Side-chain changes in a nanobody directed at a bacterial Knr4/Smi1-like domain-containing protein

The target was a bacterial Knr4/Smi1-like domain-containing protein, with the sequence: MDLLSLGEIQRLLLKQYEAFNREIAELNMKNSSLSDDDLVAALNIQLPESFKELILLYDFGELNIGGVFFGQKGDYVEFLKSSNEPGVDPAWWGQGSRPQDRLMIAGTDGYVILLNIADGSIAAYLRTEDYTANKRIADDFERLVRGAGTIYFARKTSEDKRALGEEIARKCGTDVRVKFWEELAQGIT

The starting nanobody, numbered sequentially along its chain, was: QVQLQESGGGLVQAGGSLRLSCTVSGRTSSYAAMGWFRQAAGKGREFVAAMFEATGRTYHTDSVKGRFTISKDSAKNTMYLQMNSLKPEDTAVYYCAHFEPYINDGKTITEQNWGQGTQVTVSS

Predicted starting complex, target first:
Amino acid sequence: MDLLSLGEIQRLLLKQYEAFNREIAELNMKNSSLSDDDLVAALNIQLPESFKELILLYDFGELNIGGVFFGQKGDYVEFLKSSNEPGVDPAWWGQGSRPQDRLMIAGTDGYVILLNIADGSIAAYLRTEDYTANKRIADDFERLVRGAGTIYFARKTSEDKRALGEEIARKCGTDVRVKFWEELAQGIT
Amino acid sequence: QVQLQESGGGLVQAGGSLRLSCTVSGRTSSYAAMGWFRQAAGKGREFVAAMFEATGRTYHTDSVKGRFTISKDSAKNTMYLQMNSLKPEDTAVYYCAHFEPYINDGKTITEQNWGQGTQVTVSS
Repeated sequence: MDLLSLGEIQRLLLKQYEAFNREIAELNMKNSSLSDDDLVAALNIQLPESFKELILLYDFGELNIGGVFFGQKGDYVEFLKSSNEPGVDPAWWGQGSRPQDRLMIAGTDGYVILLNIADGSIAAYLRTEDYTANKRIADDFERLVRGAGTIYFARKTSEDKRALGEEIARKCGTDVRVKFWEELAQGIT
Repeated sequence: QVQLQESGGGLVQAGGSLRLSCTVSGRTSSYAAMGWFRQAAGKGREFVAAMFEATGRTYHTDSVKGRFTISKDSAKNTMYLQMNSLKPEDTAVYYCAHFEPYINDGKTITEQNWGQGTQVTVSS
């Protein structure tokens, strides 16, 4: 199966909530009101175009797709700042300064998810490990979101959730031995 | 097939409290949207509160905001509605509901499941 598009994921999330209250549904996976200048002012980081393009289009704040969360409150830029600024405690990088080439952009219960600022690729590592153990899970941010959304809406009818996760991993550009997507599809991240 | 069982209804005096429970069994998903609806005698079913696992958000209709609180015990696969400061206007049959959109064979489906209901009666 192909990865769901961002538009399809947005529509399905809206549909999930319409039965209860349309206003709640309309707040799910919102369009962004950010400008390029807003990002520069907030983060003071040259972001890869593949990541910047999406966060200027969508506000991922407070979104949780299939156990992948993009912050708990506030807009997405607020999450990015609070997770990566000097003095955050505990710091995901441990001691010293945050590595200049990495940014925490999402997480699961068990994983920290990092953006490689140089090339836009996405990696994850277990919260019980040092961040240097991170492994590639997606070619870019779009694939991360599309992979999570596809699992979220397809897993219910999948006869083999591990095989679903393996297929998603391949379409996302995940390292062959990395189990992130298989665990997400099985609901164990 | 998801099955929902409500409990905790009963008779209570105005100003009192009750906690409703909804136990989920069968093929369940933590990604589903769950909530409470109520239906007073001779009236339509109305929305009370919802919990959305995908966003971690809860929502309460205005007439119960500040008095009712929806919550979940994931270990017991049980959703709760804590109802405080009850009013006679809260008298109704309360239903637990579960809604789950998903993809099957390229088609979008929204599964809907309802409990049998539990009566709440608030005396003046």

All structures and effects on binding described here came from computation rather than experiment.

1. A33G/T110E, applied to the starting binder, yielded a looser predicted binder of the target. The changes removed a methyl group in CDR1 and added a negative charge in CDR3. Neither the starting binder nor this design could be placed reliably on the target, so no contact explained the difference. The starting binder remained the running best.

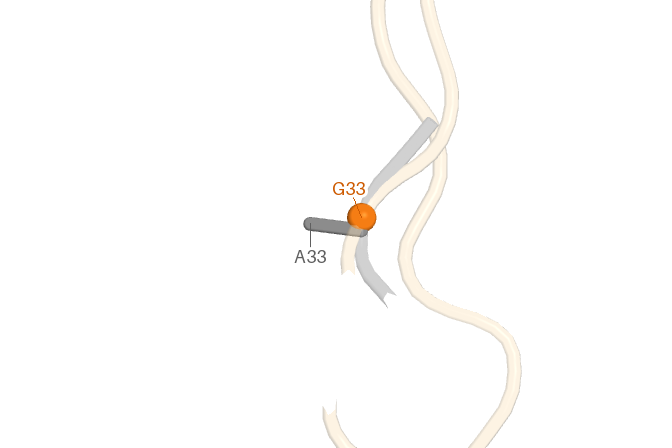
A33G, with no target residue near enough to draw; in the close-ups, old side chains are gray, new ones orange and target residues blue. The close-ups each come from a single predicted structure, whose polar contacts are dashed; the text follows the consensus of the predictions, so the two can differ.

2. N104S/E111F was predicted to make the binder looser than the running best. Both changes lay in CDR3, where one shortened a polar side chain and the other exchanged an acid for an aromatic ring. The binding position stayed uncertain, leaving the decline unexplained, and the pair was dropped.

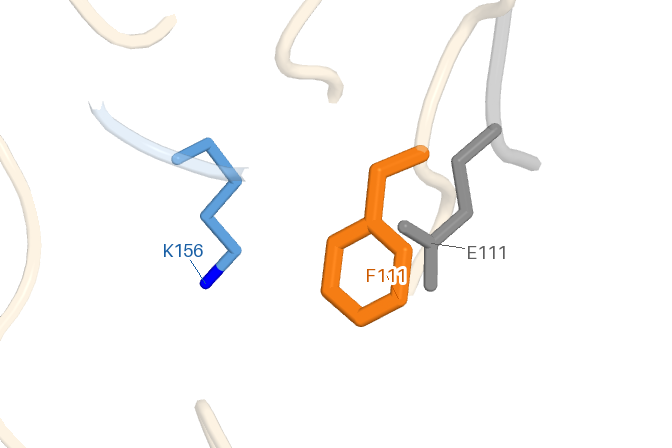
E111F in the binder, shown with target K156.

3. The predicted effect of G35K/Y102D was to reduce target engagement. A long, charged side chain replaced glycine in CDR1, and an acid replaced a CDR3 tyrosine. With no dependable model of the complex before or after, neither could be singled out, and neither was kept.

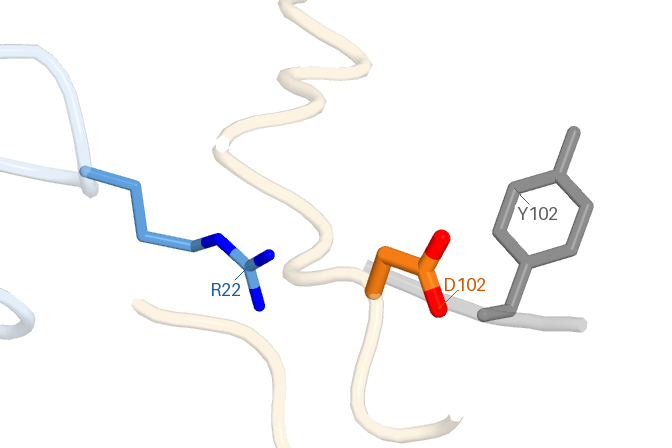
Y102D in the binder, shown with target R22.

4. Binding after A54S was predicted to improve, and the binder now took up a well-defined position on the target. The new CDR2 serine lay against target Y152 and formed a backbone-to-backbone hydrogen bond with target N64. Alanine could make the same bond, so the contacts did not fully explain the gain, although the added hydroxyl may have suited this partly polar site. This design became the running best.

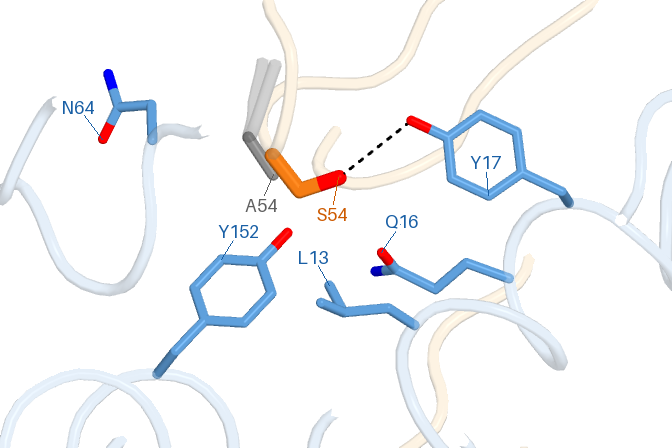
A54S, shown with target Q16, Y17, N64 and Y152.

5. A32V/A50I/E100D was predicted to impair binding severely, and the complex could no longer be modelled with confidence. In the running best, A32 of CDR1 had grazed target Q16 and Y152, A50 of CDR2 had rested on target F20, and E100 of CDR3 had formed a salt bridge with target K156. The branched replacements may have crowded the alanine sites, or the shorter aspartate may have fallen short of the lysine. All were discarded.

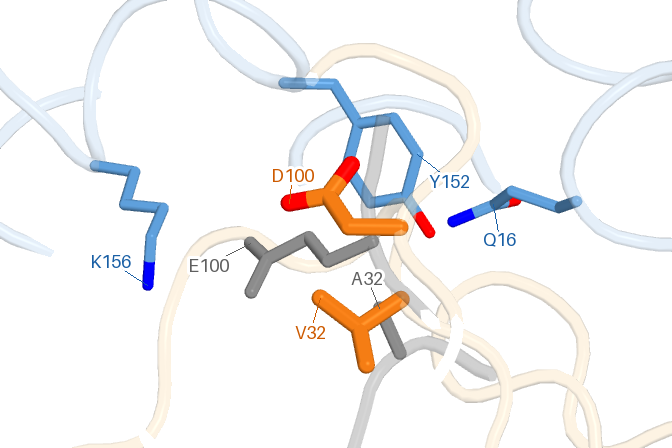
E100D and A32V, shown with target Q16, Y152 and K156.

6. Y59P/F99Y yielded a tighter predicted binder. In CDR2, Y59 had lain against target Y17, I24 and L27, whereas proline only brushed I24. In CDR3, the tyrosine at 99 kept the phenylalanine's contacts with target A19 and F20 and also reached Q16. The gain could have come from that added contact or from a more compact, rigid residue at 59. Both changes were carried forward.

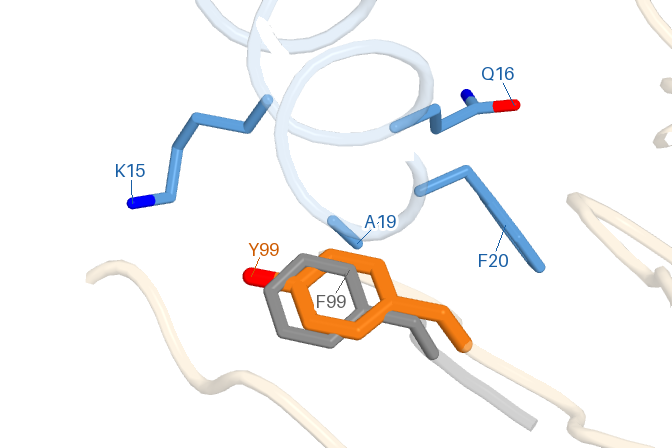
F99Y, shown with target K15, Q16, A19 and F20.

7. E53W/Y99D made the modelled binder far looser, and left its placement uncertain. Binder E53, in CDR2, had touched target Y152, while binder Y99 had covered target Q16, A19 and F20. Aspartate would put a charge against a largely nonpolar patch in place of a ring, a plausible cause of the loss, although the bulky tryptophan could also have interfered. The running best was unchanged.

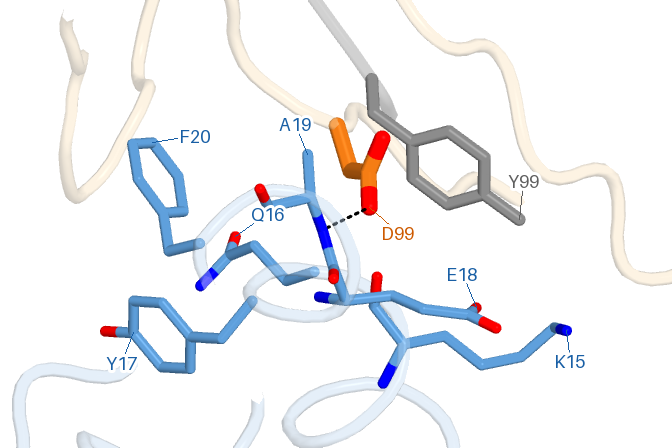
Y99D, shown with target Q16, A19, F20 and their neighbours.

8. The predicted effect of A33T was a large reduction in target engagement, with no reliable binding position remaining. The CDR1 alanine had fitted against target Q16 and F20. As the only change, threonine accounted for the loss, which suggested that this site had little room for a branched, partly polar side chain. Alanine was retained.

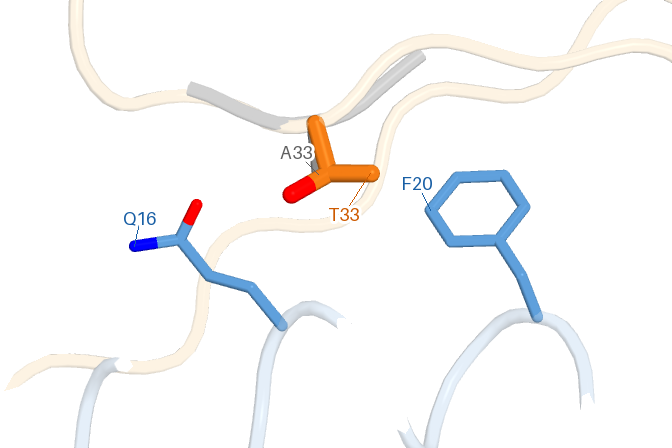
A33T, shown with target Q16 and F20.

9. Binding after I103L/N104H was predicted to remain comparable. Leucine at 103 in CDR3 kept the isoleucine's contact with target L4 but lost that with L12, and its backbone still hydrogen-bonded to target F153 and T157. Histidine at 104 leaned on target T157 as asparagine had. This stretch appeared to rely partly on its backbone, which could explain its tolerance of similar side chains. The changes were not adopted.

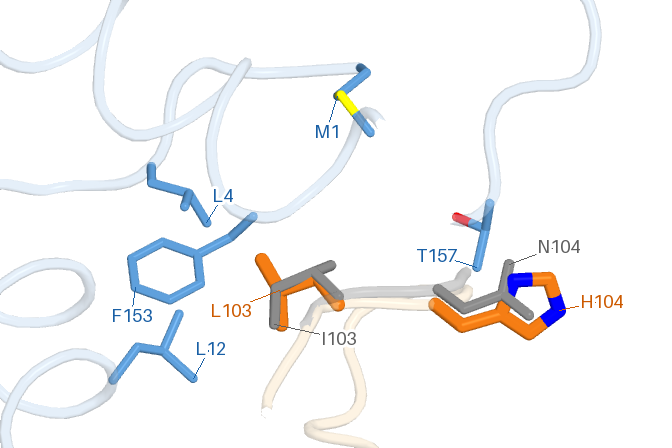
I103L and N104H, shown with target M1, L4, L12, F153 and T157.

10. Y31T/Y99F/P101V was predicted to improve binding. Neither tyrosine nor threonine at 31 in CDR1 made a stable contact with the target, and restoring phenylalanine at 99 gave up target Q16 while keeping A19 and F20. Valine at 101 in CDR3 preserved the proline's contacts with target K15 and Q16 and added L12, a natural partner for a branched hydrocarbon. Elsewhere, binder E53 gained a salt bridge with target R155, and binder T55 a hydrogen bond to the backbone of target E62. No single change could be credited, and all entered the running best.

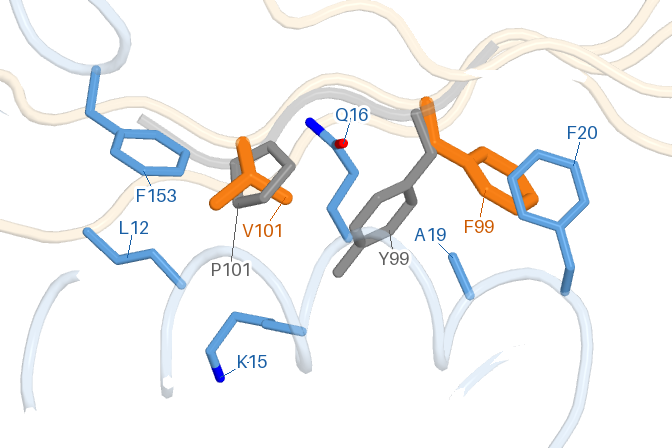
P101V and Y99F, shown with target L12, K15, Q16, A19, F20 and F153.

11. A33T/S54L/F99W yielded a much looser predicted binder. Threonine at 33 hydrogen-bonded to target Q16 and still met F20, and tryptophan at 99 still covered target A19 and F20. Leucine at 54 stayed beside target N64 and Y152 but lacked the hydrogen bonds that serine had by then formed with Q16 and Y17. Binder E111 gained a salt bridge with target K156, whereas binder F47 lost target I24 and binder E53 lost target Y152 and R155. Enlarging these side chains together may have disturbed the fit, and the design was set aside.

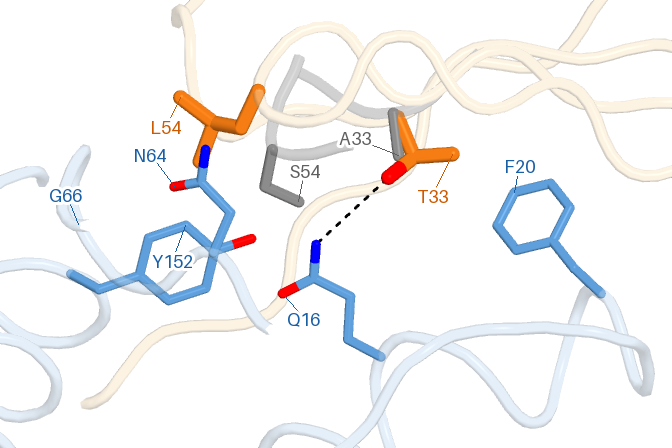
S54L and A33T, shown with target Q16, F20, N64, G66 and Y152.

12. S30D/S54G was predicted to leave the binder neither tighter nor looser. Serine at 30 in CDR1 had made no lasting contact, whereas aspartate engaged target Y152 and formed a salt bridge with R155, both of which binder E53 lost. Glycine at 54 gave up the serine's hydrogen bonds and only skimmed target N64, G67 and Y152, but binder T55 and R57 gained contacts with target N64 and E62, respectively. Gains and losses may have offset one another, and the running best stood.

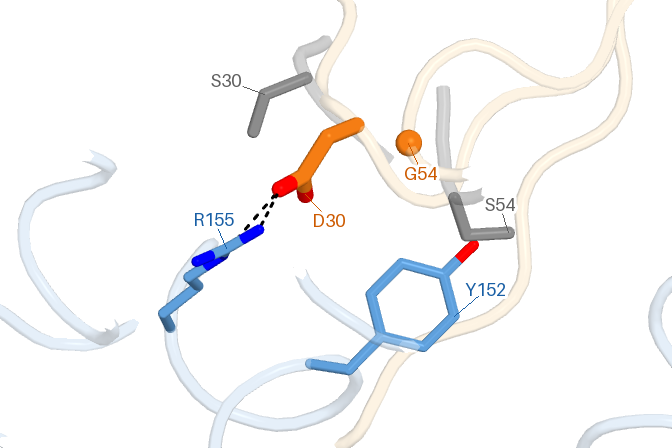
S54G and S30D, shown with target Y152 and R155.

13. The predicted effect of A33T alone on the current running best was to reduce target engagement. Threonine kept the contact with target F20 but met Y17 instead of Q16. Binder S54 and R57 gained hydrogen bonds with target Y17 and L27, respectively, while binder E53 lost target Y152 and R155, and binder T55 lost target E62. The loss was milder than in design 8, but again suggested that the extra bulk shifted the interface. Alanine stayed.

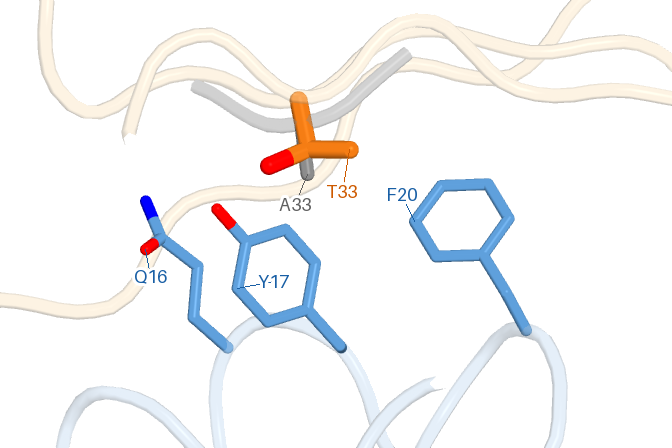
A33T, shown with target Q16, Y17 and F20.

14. Binding after S30D alone was predicted to remain comparable. Like the serine, the aspartate made no persistent contact, and the only addition was binder F99 touching target Q16. The salt bridge to target R155 seen in design 12 therefore did not follow from this change by itself. It was not kept.

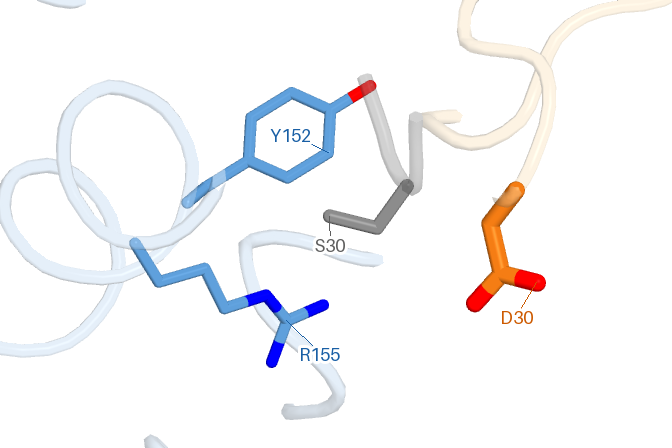
S30D, shown with target Y152 and R155.

15. T31N/G35L/P59L severely impaired predicted binding. Unlike threonine, asparagine at 31 hydrogen-bonded to target R155 and the backbone of Y152. Leucine at 35 pressed on target F20, which glycine had scarcely reached, and leucine at 59 kept target I24 but lost L27. Binder F99 gained target Q16, but binder A33, F52 and E53 lost target Q16, I24 and Y152, respectively. Added bulk against F20 may have displaced the binder despite the new hydrogen bonds, though no change was isolated. None was retained.

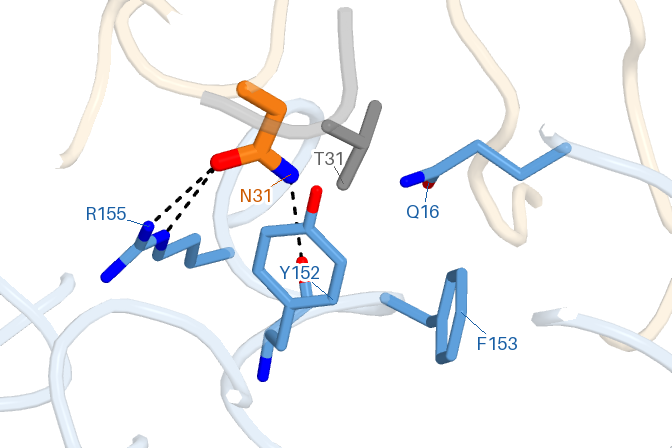
T31N, shown with target Q16, Y152, F153 and R155.

16. F52I/Y102K yielded a tighter predicted binder. Isoleucine at 52 in CDR2 kept the phenylalanine's contacts with target Y17 and L27 but released F20 and I24. Lysine at 102 in CDR3 lay along target K156 and T157, as tyrosine had. Binder A32 took over target Q16 from binder A33, which gained target Y17, and framework residue F37 reached target A19. The smaller side chain at 52 may have let the binder settle closer, although the lysine could also have contributed. Binder E53 lost target Y152 and its salt bridge with R155, which thus appeared dispensable. Both changes were carried forward.

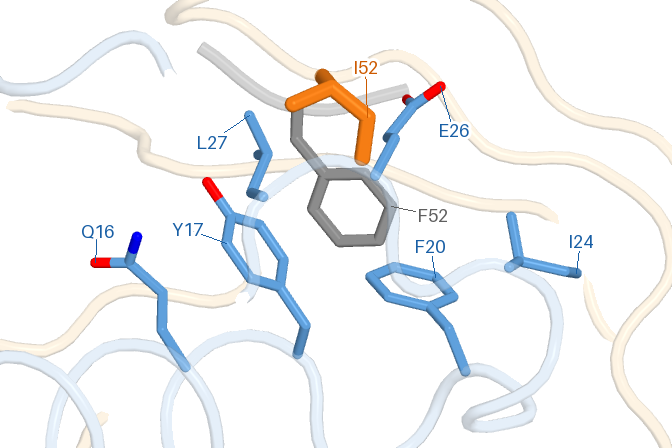
F52I, shown with target Y17, F20, I24, L27 and their neighbours.

17. S54Y/E100V was predicted to make the binder looser. Serine at 54 had only lightly touched target Y17 and N64, whereas tyrosine spread over N64, G66 and G67 and hydrogen-bonded to R155. Valine at 100 still touched target K156 but could not form the salt bridge. Binder I52 also lost target L27, and binder Q112 its hydrogen bond with target E18. Either the missing charge or displacement by the large ring could have been responsible, and the pair was dropped.

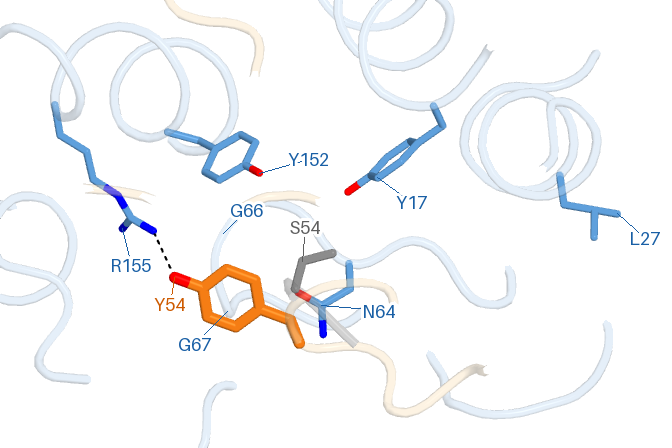
S54Y, shown with target N64, G66, G67, R155 and their neighbours.

18. The predicted effect of S30E/I52P/V101K was a large reduction in target engagement, and the model no longer settled on a binding position. Binder S30 had only grazed target K156, but I52 had rested on target Y17 and L27. Binder V101 had nestled among target L12, K15, Q16 and F153, with backbone hydrogen bonds to Q16 and K156. Lysine would bring a positive charge into this partly nonpolar site flanked by target lysines, and proline could distort CDR2. Either might explain the loss, and the changes were discarded.

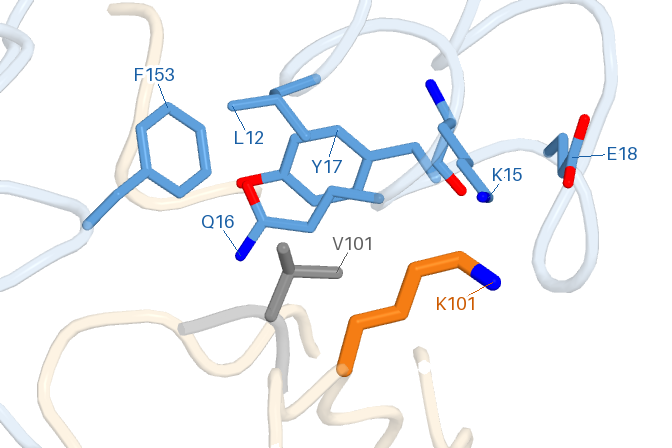
V101K, shown with target L12, K15, Q16, F153 and their neighbours.

The best design overall was design 16, which carried Y31T/F52I/A54S/Y59P/P101V/Y102K. It had a confidently modelled interface and was predicted to bind far better than the starting binder. Its sequence was: QVQLQESGGGLVQAGGSLRLSCTVSGRTSSTAAMGWFRQAAGKGREFVAAMIESTGRTPHTDSVKGRFTISKDSAKNTMYLQMNSLKPEDTAVYYCAHFEVKINDGKTITEQNWGQGTQVTVSS

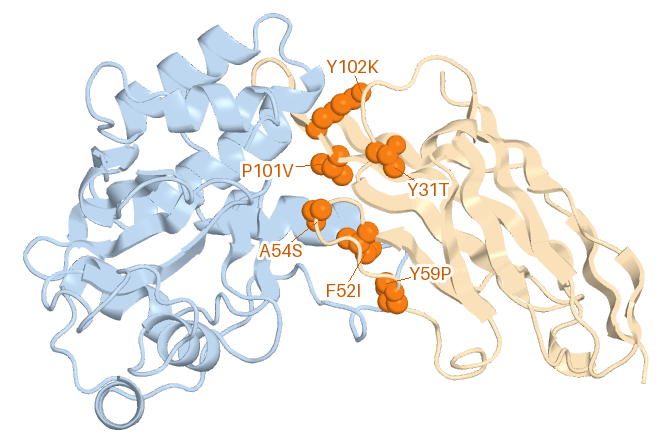
The final complex, with the target in pale blue, the binder in pale orange and side chains that differ from the start as orange spheres.

Taken together, the predictions favored a close nonpolar fit around target Y17, A19, F20, I24 and L27. The binder supplied it with aromatic rings at 37, 47 and 99, alanines at 33 and 50, isoleucine at 52 and proline at 59. A second patch, formed by target M1, L4, L12, F153 and A154, was met by aliphatic side chains at binder positions 101 and 103, whose backbones also hydrogen-bonded to the target. Polar contacts complemented these patches: binder E100 paired with target K156, binder R57 with target E26 and E62, and binder Q112 with target E18. Serine was the favored choice at 54, with glycine apparently tolerated.

The clearest change to avoid was threonine at binder position 33, which lowered predicted binding on its own in two backgrounds. On weaker evidence from combined changes, the predictions also disfavored added bulk at 32, 35, 50 and 54, charge at 99 or 101, proline at 52, and shortening or removing the acid at 100. New polar contacts with target R155 brought no evident benefit, and the predictions favored preserving the fit around target F20 over adding them.